# Substitutions in a nanobody designed against a DUF4258 protein

The starting design was a 119-residue nanobody, modelled with all three CDRs against a DUF4258 domain-containing protein from Saganbacteria. Structures and outcomes here were computed rather than measured, with binding changes reflecting how a structure prediction model rated each variant's interface.

Target sequence: MLVYHPHAEKQLTERGIAKAEVERVINKPHQVLTTGIPGRQVAQKILSKGGKRFLYRVVYAIENTTKIVITAYRTSKIKKYLREVYNEG

Starting nanobody: EVQLQESGGGLVQAGGSLRLSCAASGRTSIIDFMGWFRQAPGKEREFVAEISSDGSYTYYADSVKGRFTISRDNAKNTVYLQMNSLKPEDTAVYYCAAFSPEDALYKYWGQGTQVTVSS

Numbering runs sequentially along each chain, without an antibody numbering scheme. In CDR1, Asp32 paired with target Arg15, and Phe33 lay against target Ile70 and Thr71. CDR2 covered the target's His5 and His7 and reached its Ile37 and Arg40, while CDR3 rested around target Arg57, Val59 and Tyr73. Each trial was compared with the parent sequence, meaning the best design up to then.

## Trial 1: E50N and D54L

The thing to know about E50N with D54L is that it greatly weakened the predicted interaction. In CDR2, Glu50 had formed a salt bridge with target Arg40, and Asp54 a hydrogen bond with target His7. The variant could not be placed reliably. Two negative charges went together, so neither substitution could be blamed alone.

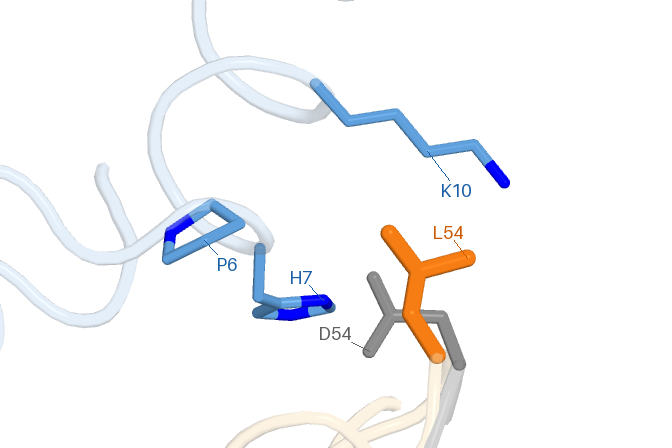
D54L near target Pro6, His7 and Lys10, with the variant overlaid on the earlier pose (old side chain gray, new orange, target blue). These views use one predicted model apiece and draw its polar contacts as dashes; some don't hold up in repeat predictions, and the text doesn't count them.

## Trial 2: Y57S

After Y57S, the predicted affinity was lower. The CDR2 tyrosine had rested on target His5 and Ile70, and with serine the model found no dependable binding position. Serine was probably too small to cover that surface.

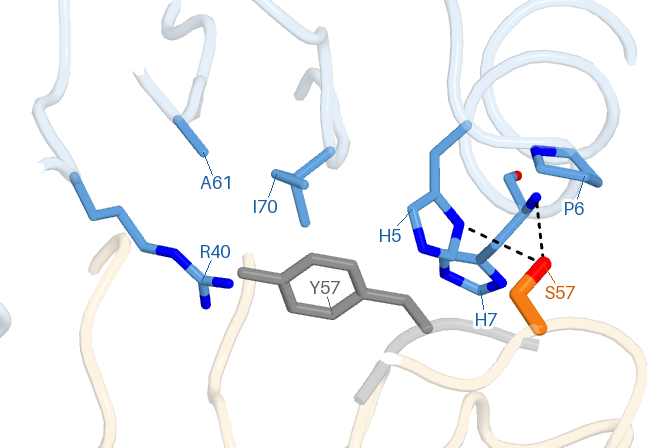
Y57S with target His5, Arg40, Ala61 and Ile70.

## Trial 3: S52D and Y57N

What S52D with Y57N did to predicted binding was reduce it sharply. Ser52 had touched target His7, and the variant's placement was uncertain. Losing the Tyr57 ring again may have mattered, as may adding a charge near the binder's own Asp54.

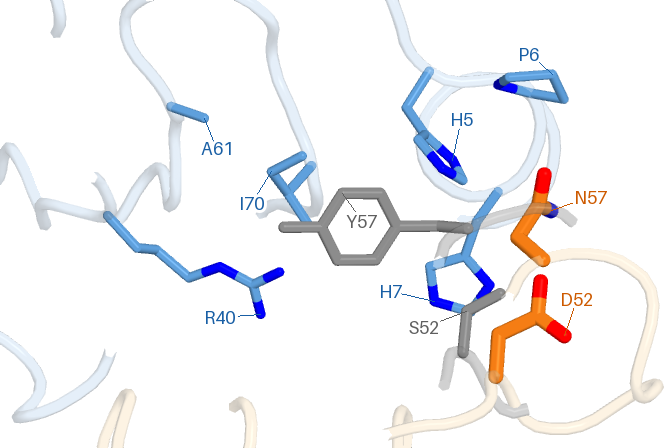
S52D and Y57N with target His5, His7 and Ile70.

## Trial 4: D54N and Y57Q

D54N with Y57Q severely weakened the modelled interaction. Both substitutions put neutral amides where CDR2 had met the target's two histidines. With no trustworthy pose, their effects could not be separated.

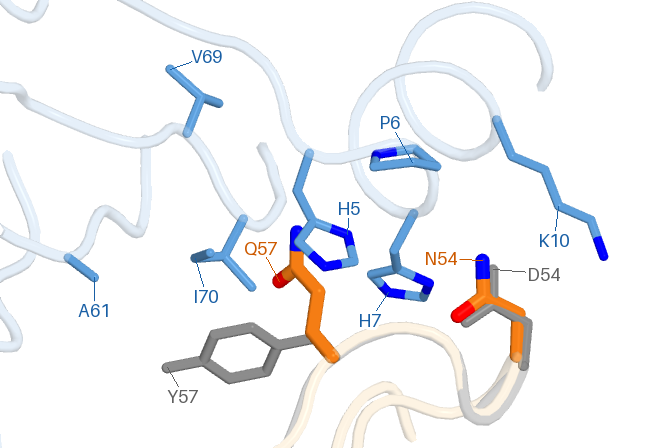
D54N and Y57Q overlaid on the earlier pose, near target His5, His7 and Ile70.

## Trial 5: L105Y

After L105Y, the expected affinity was higher, and this became the parent sequence. Neither residue at this CDR3 position touched the target consistently. Nearby, Pro101 gained a backbone hydrogen bond to target Arg57, while Glu102 lost its salt bridge to target Lys77. The benefit was presumably indirect, perhaps through the loop's shape.

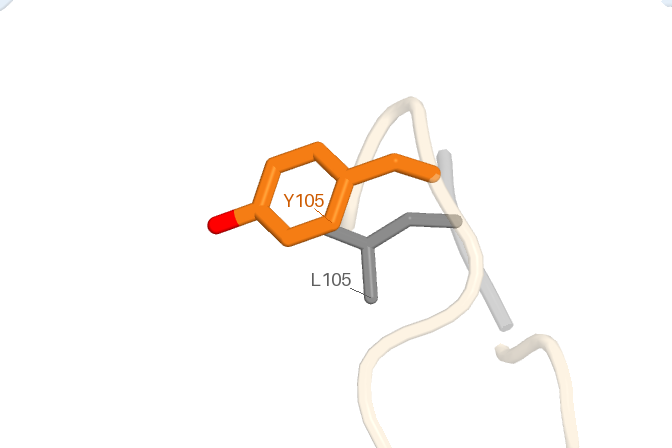
L105Y, with no target residue close enough to draw.

## Trial 6: E50D and S52T

The E50D and S52T variant improved predicted binding, and both substitutions were carried forward. Asp50 kept the salt bridge to target Arg40 with a shorter side chain, and Thr52 still touched target His7. The binder's Phe33 traded contact with target Thr71 for Val59. A snugger fit was plausible, but neither substitution was tried alone.

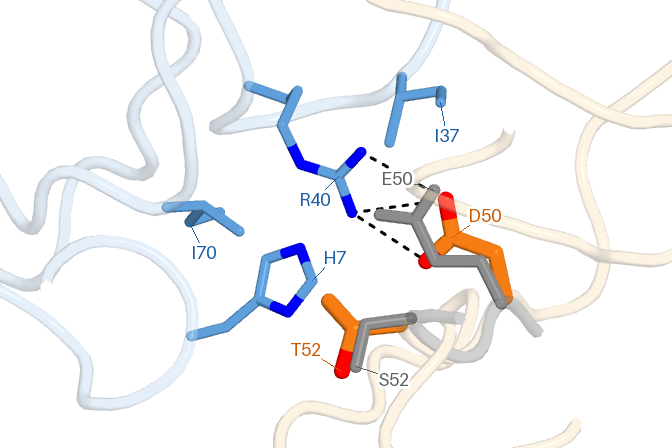
E50D and S52T with target His7, Ile37, Arg40 and Ile70.

## Trial 7: E102F

The main point about E102F is that it weakened the predicted interaction. In CDR3, Glu102 had touched target Tyr73 and made backbone hydrogen bonds to target Arg57 and Tyr81. Phenylalanine lay against both tyrosines but lost the Tyr81 bond, and the binder's Pro101 lost its bond to Arg57. Extra packing, including Ala104 against target Arg57, apparently did not compensate.

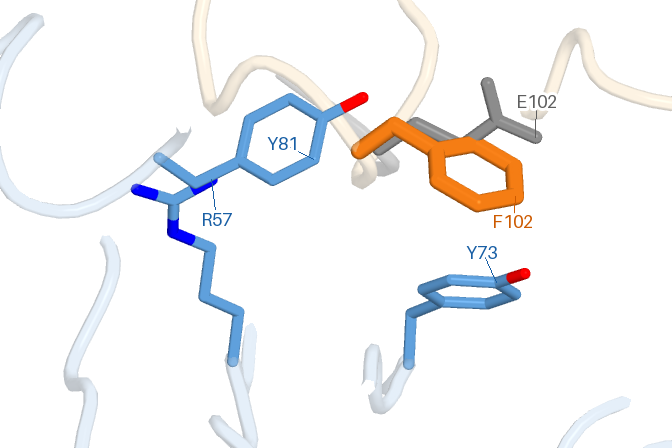
E102F with target Arg57, Tyr73 and Tyr81.

## Trial 8: F33Y

After F33Y, the computed affinity was much lower. Both rings sat against target Arg40, Val59 and Ile70, so the contacts did not explain the drop. One possibility was that the added hydroxyl was costly to bury in this largely nonpolar spot.

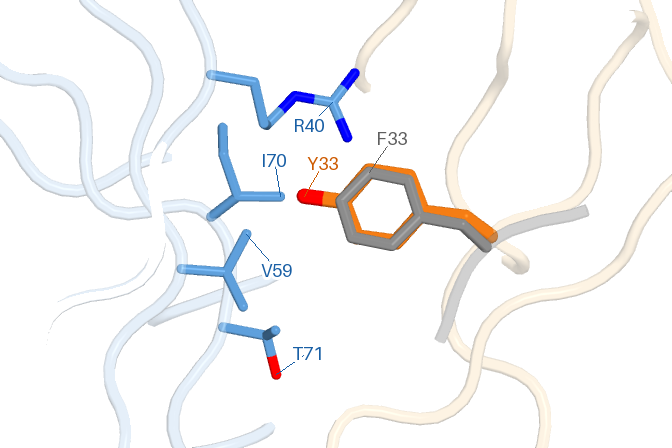
F33Y with target Arg40, Val59, Ile70 and Thr71.

## Trial 9: E102Y

What E102Y did to predicted binding was reduce it. Tyrosine still touched target Tyr73, but the backbone hydrogen bonds from binder positions 101 and 102 now went to Tyr73 instead of target Arg57 and Tyr81. The ring seemed to shift the loop into a less favorable position.

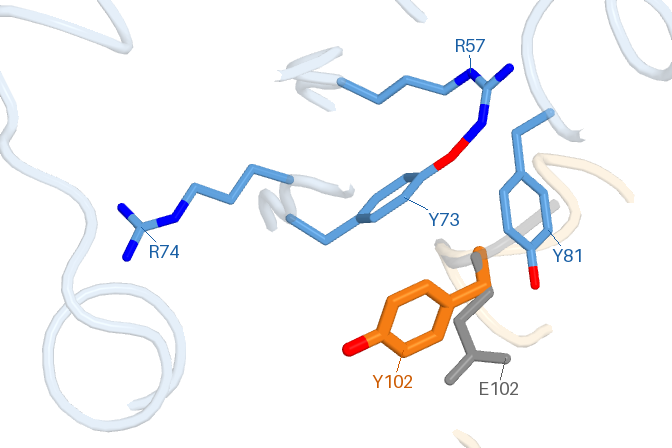
E102Y with target Arg57, Tyr73, Arg74 and Tyr81.

## Trial 10: D50H

D50H greatly weakened the modelled interaction. The salt bridge to target Arg40 disappeared, and histidine only grazed that residue and target Ile37. The binder's Tyr57 and Tyr59 picked up contacts with Arg40 as Phe33 lost its own. These apparently could not replace a negative charge facing the arginine.

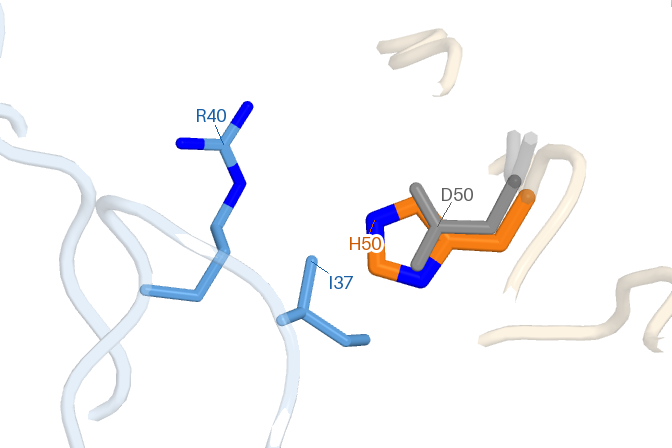
D50H with target Ile37 and Arg40.

## Trial 11: A104G

After A104G, the predicted affinity was about the same, and the parent sequence stayed. Alanine and glycine both merely brushed target Leu33, Val42 and Arg57, suggesting that this CDR3 methyl group contributed little.

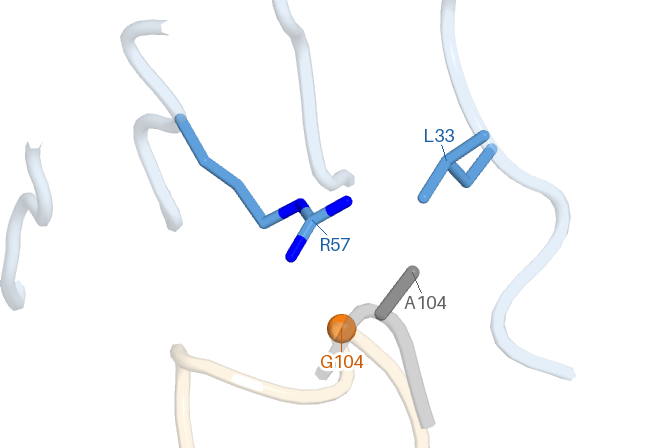
A104G with target Leu33 and Arg57.

## Trial 12: D32E

The D32E variant improved predicted binding and became the parent sequence. Glutamate kept the salt bridge to target Arg15 and the hydrogen bond to target Thr71, while adding a hydrogen bond to target His7 and packing against His7 and Gln11. One extra methylene apparently let it reach more of that helix. Framework Phe37 also came against target Ile37.

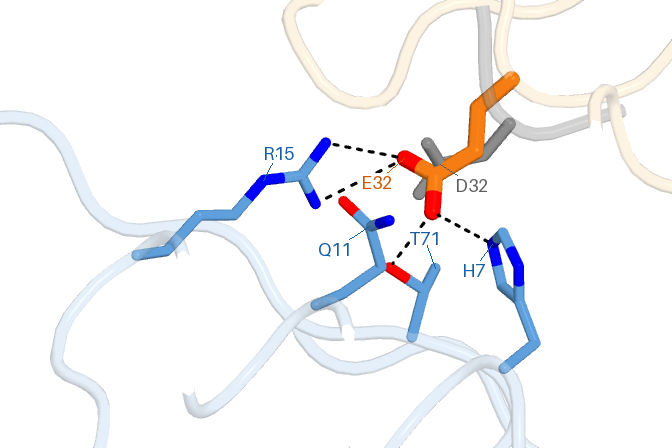
D32E with target His7, Gln11, Arg15 and Thr71.

## Trial 13: D103E

The thing about D103E is that it left the predicted interaction essentially alone, so it was not kept. In CDR3, Asp103 had hardly reached target Arg57. Glutamate gained a backbone hydrogen bond to it and a salt bridge to target Lys80, but also approached target Glu84. Attraction and repulsion may have cancelled.

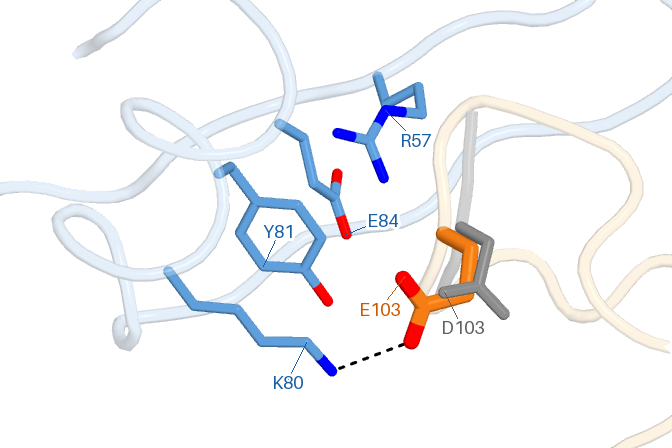
D103E with target Arg57, Lys80, Tyr81 and Glu84.

## Trial 14: Y59S

After Y59S, the expected affinity was roughly unchanged, and tyrosine was retained. In CDR2, Tyr59 had lain against target Ile37 and Arg40 and hydrogen bonded to the target's Pro38 backbone. Serine only skimmed Arg40, so those contacts looked dispensable.

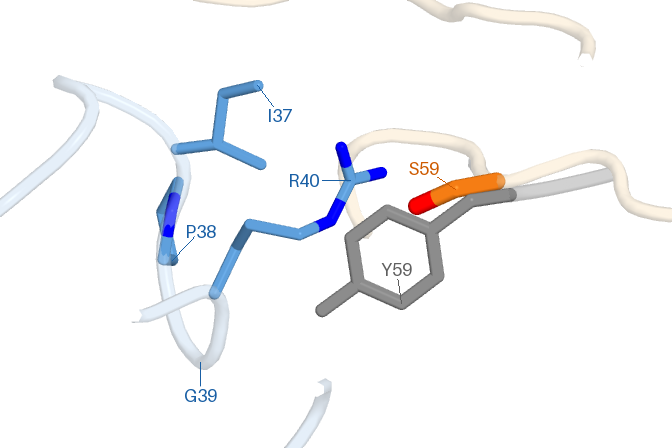
Y59S with target Ile37, Pro38, Gly39 and Arg40.

## Trial 15: E102W

What E102W did to predicted binding was lower it. Tryptophan packed against target Tyr73 and Tyr81 but made neither of glutamate's backbone hydrogen bonds. As with the other two aromatics, the bond from Pro101 to target Arg57 vanished, suggesting that a ring here disturbed the CDR3 backbone.

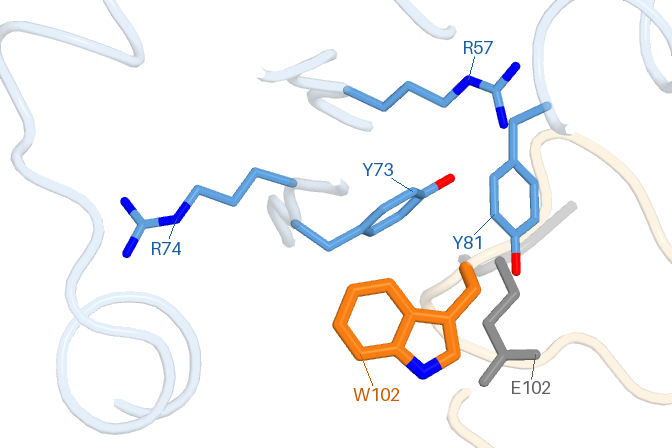
E102W with target Arg57, Tyr73, Arg74 and Tyr81.

## Trial 16: Y57K

Y57K weakened the computed interaction by a large margin. Lysine still touched target His5 and gained a salt bridge to target Glu63, but lost target Ile70. The binder's Ser56 also lost its backbone hydrogen bond to His5. A new charge pair seemed a poor trade for a ring spanning His5 and Ile70.

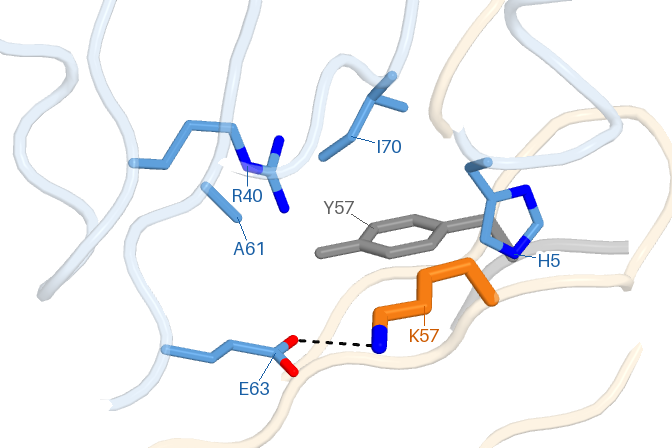
Y57K with target His5, Glu63 and Ile70.

## Trial 17: F33A

After F33A, the predicted affinity was far lower. Phenylalanine had packed against target Arg40, Ile70 and Thr71, whereas alanine made no lasting contact. Together with F33Y, this suggested that the site needed a large, fully nonpolar side chain.

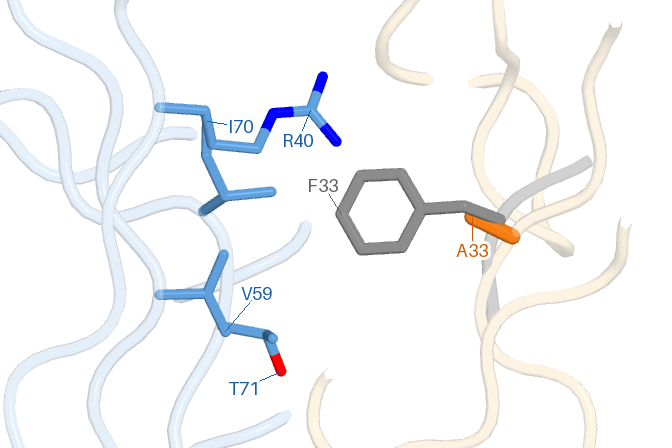
F33A with target Arg40, Val59, Ile70 and Thr71.

## Trial 18: E32D and Y57V

The E32D and Y57V variant reduced predicted binding sharply. Asp32 held target Arg15 and Thr71 but no longer reached His7 or Gln11. Val57 touched target His5 without Ile70, and the binder's Tyr59 came off target Ile37 and Pro38. Given the earlier results at both positions, each substitution probably contributed.

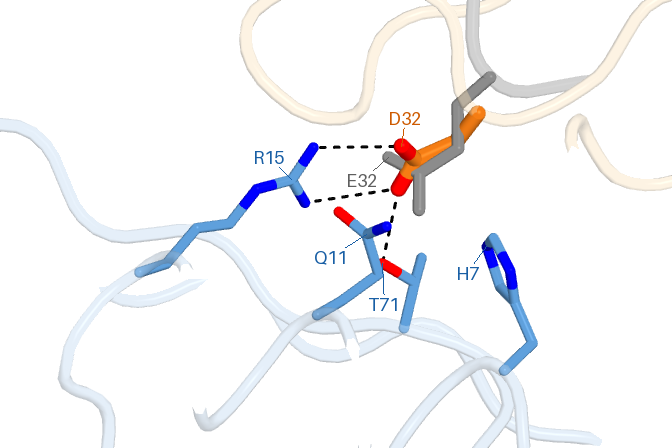
E32D with target His7, Gln11, Arg15 and Thr71.

## The final design

The best design was the trial 12 variant, carrying D32E, E50D, S52T and L105Y. Its interface was modelled with confidence, and its predicted binding was far better than the starting design's.

Final nanobody: EVQLQESGGGLVQAGGSLRLSCAASGRTSIIEFMGWFRQAPGKEREFVADITSDGSYTYYADSVKGRFTISRDNAKNTVYLQMNSLKPEDTAVYYCAAFSPEDAYYKYWGQGTQVTVSS

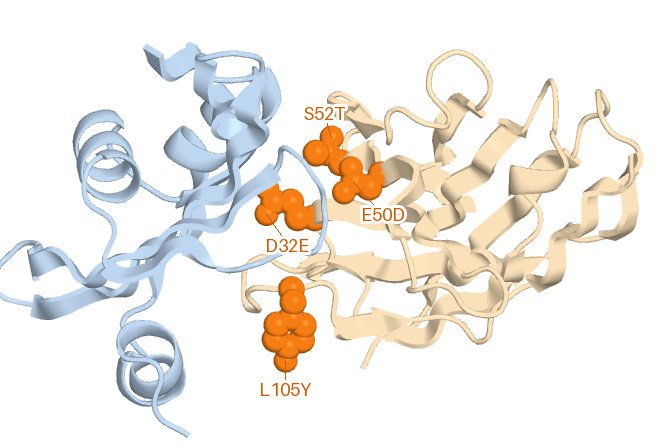
The final complex, with the target pale blue, the binder pale orange and the side chains that differ from the start as orange spheres.

## What this target wants from a binder

The predictions favored two acidic anchors on the binder: glutamate at 32, long enough to reach target His7 as well as Arg15, and an acid at 50 facing target Arg40. Asp50 did best, though its gain came jointly with Thr52. They also favored two rings against target Ile70: phenylalanine at 33, where both tyrosine and alanine fared badly, and tyrosine at 57, which also covered target His5. Every variant with a smaller or charged residue at 57 lost ground.

In CDR3, the predictions favored Tyr105, apparently for an indirect effect, and glutamate over aromatics at 102, probably to preserve backbone hydrogen bonds with target Arg57 and Tyr81. Binder positions 59, 103 and 104 tolerated the one substitution each received, while Asp54 was never tested alone. The trade to avoid was giving up an anchoring charge, ring or CDR3 backbone bond for new contacts nearby.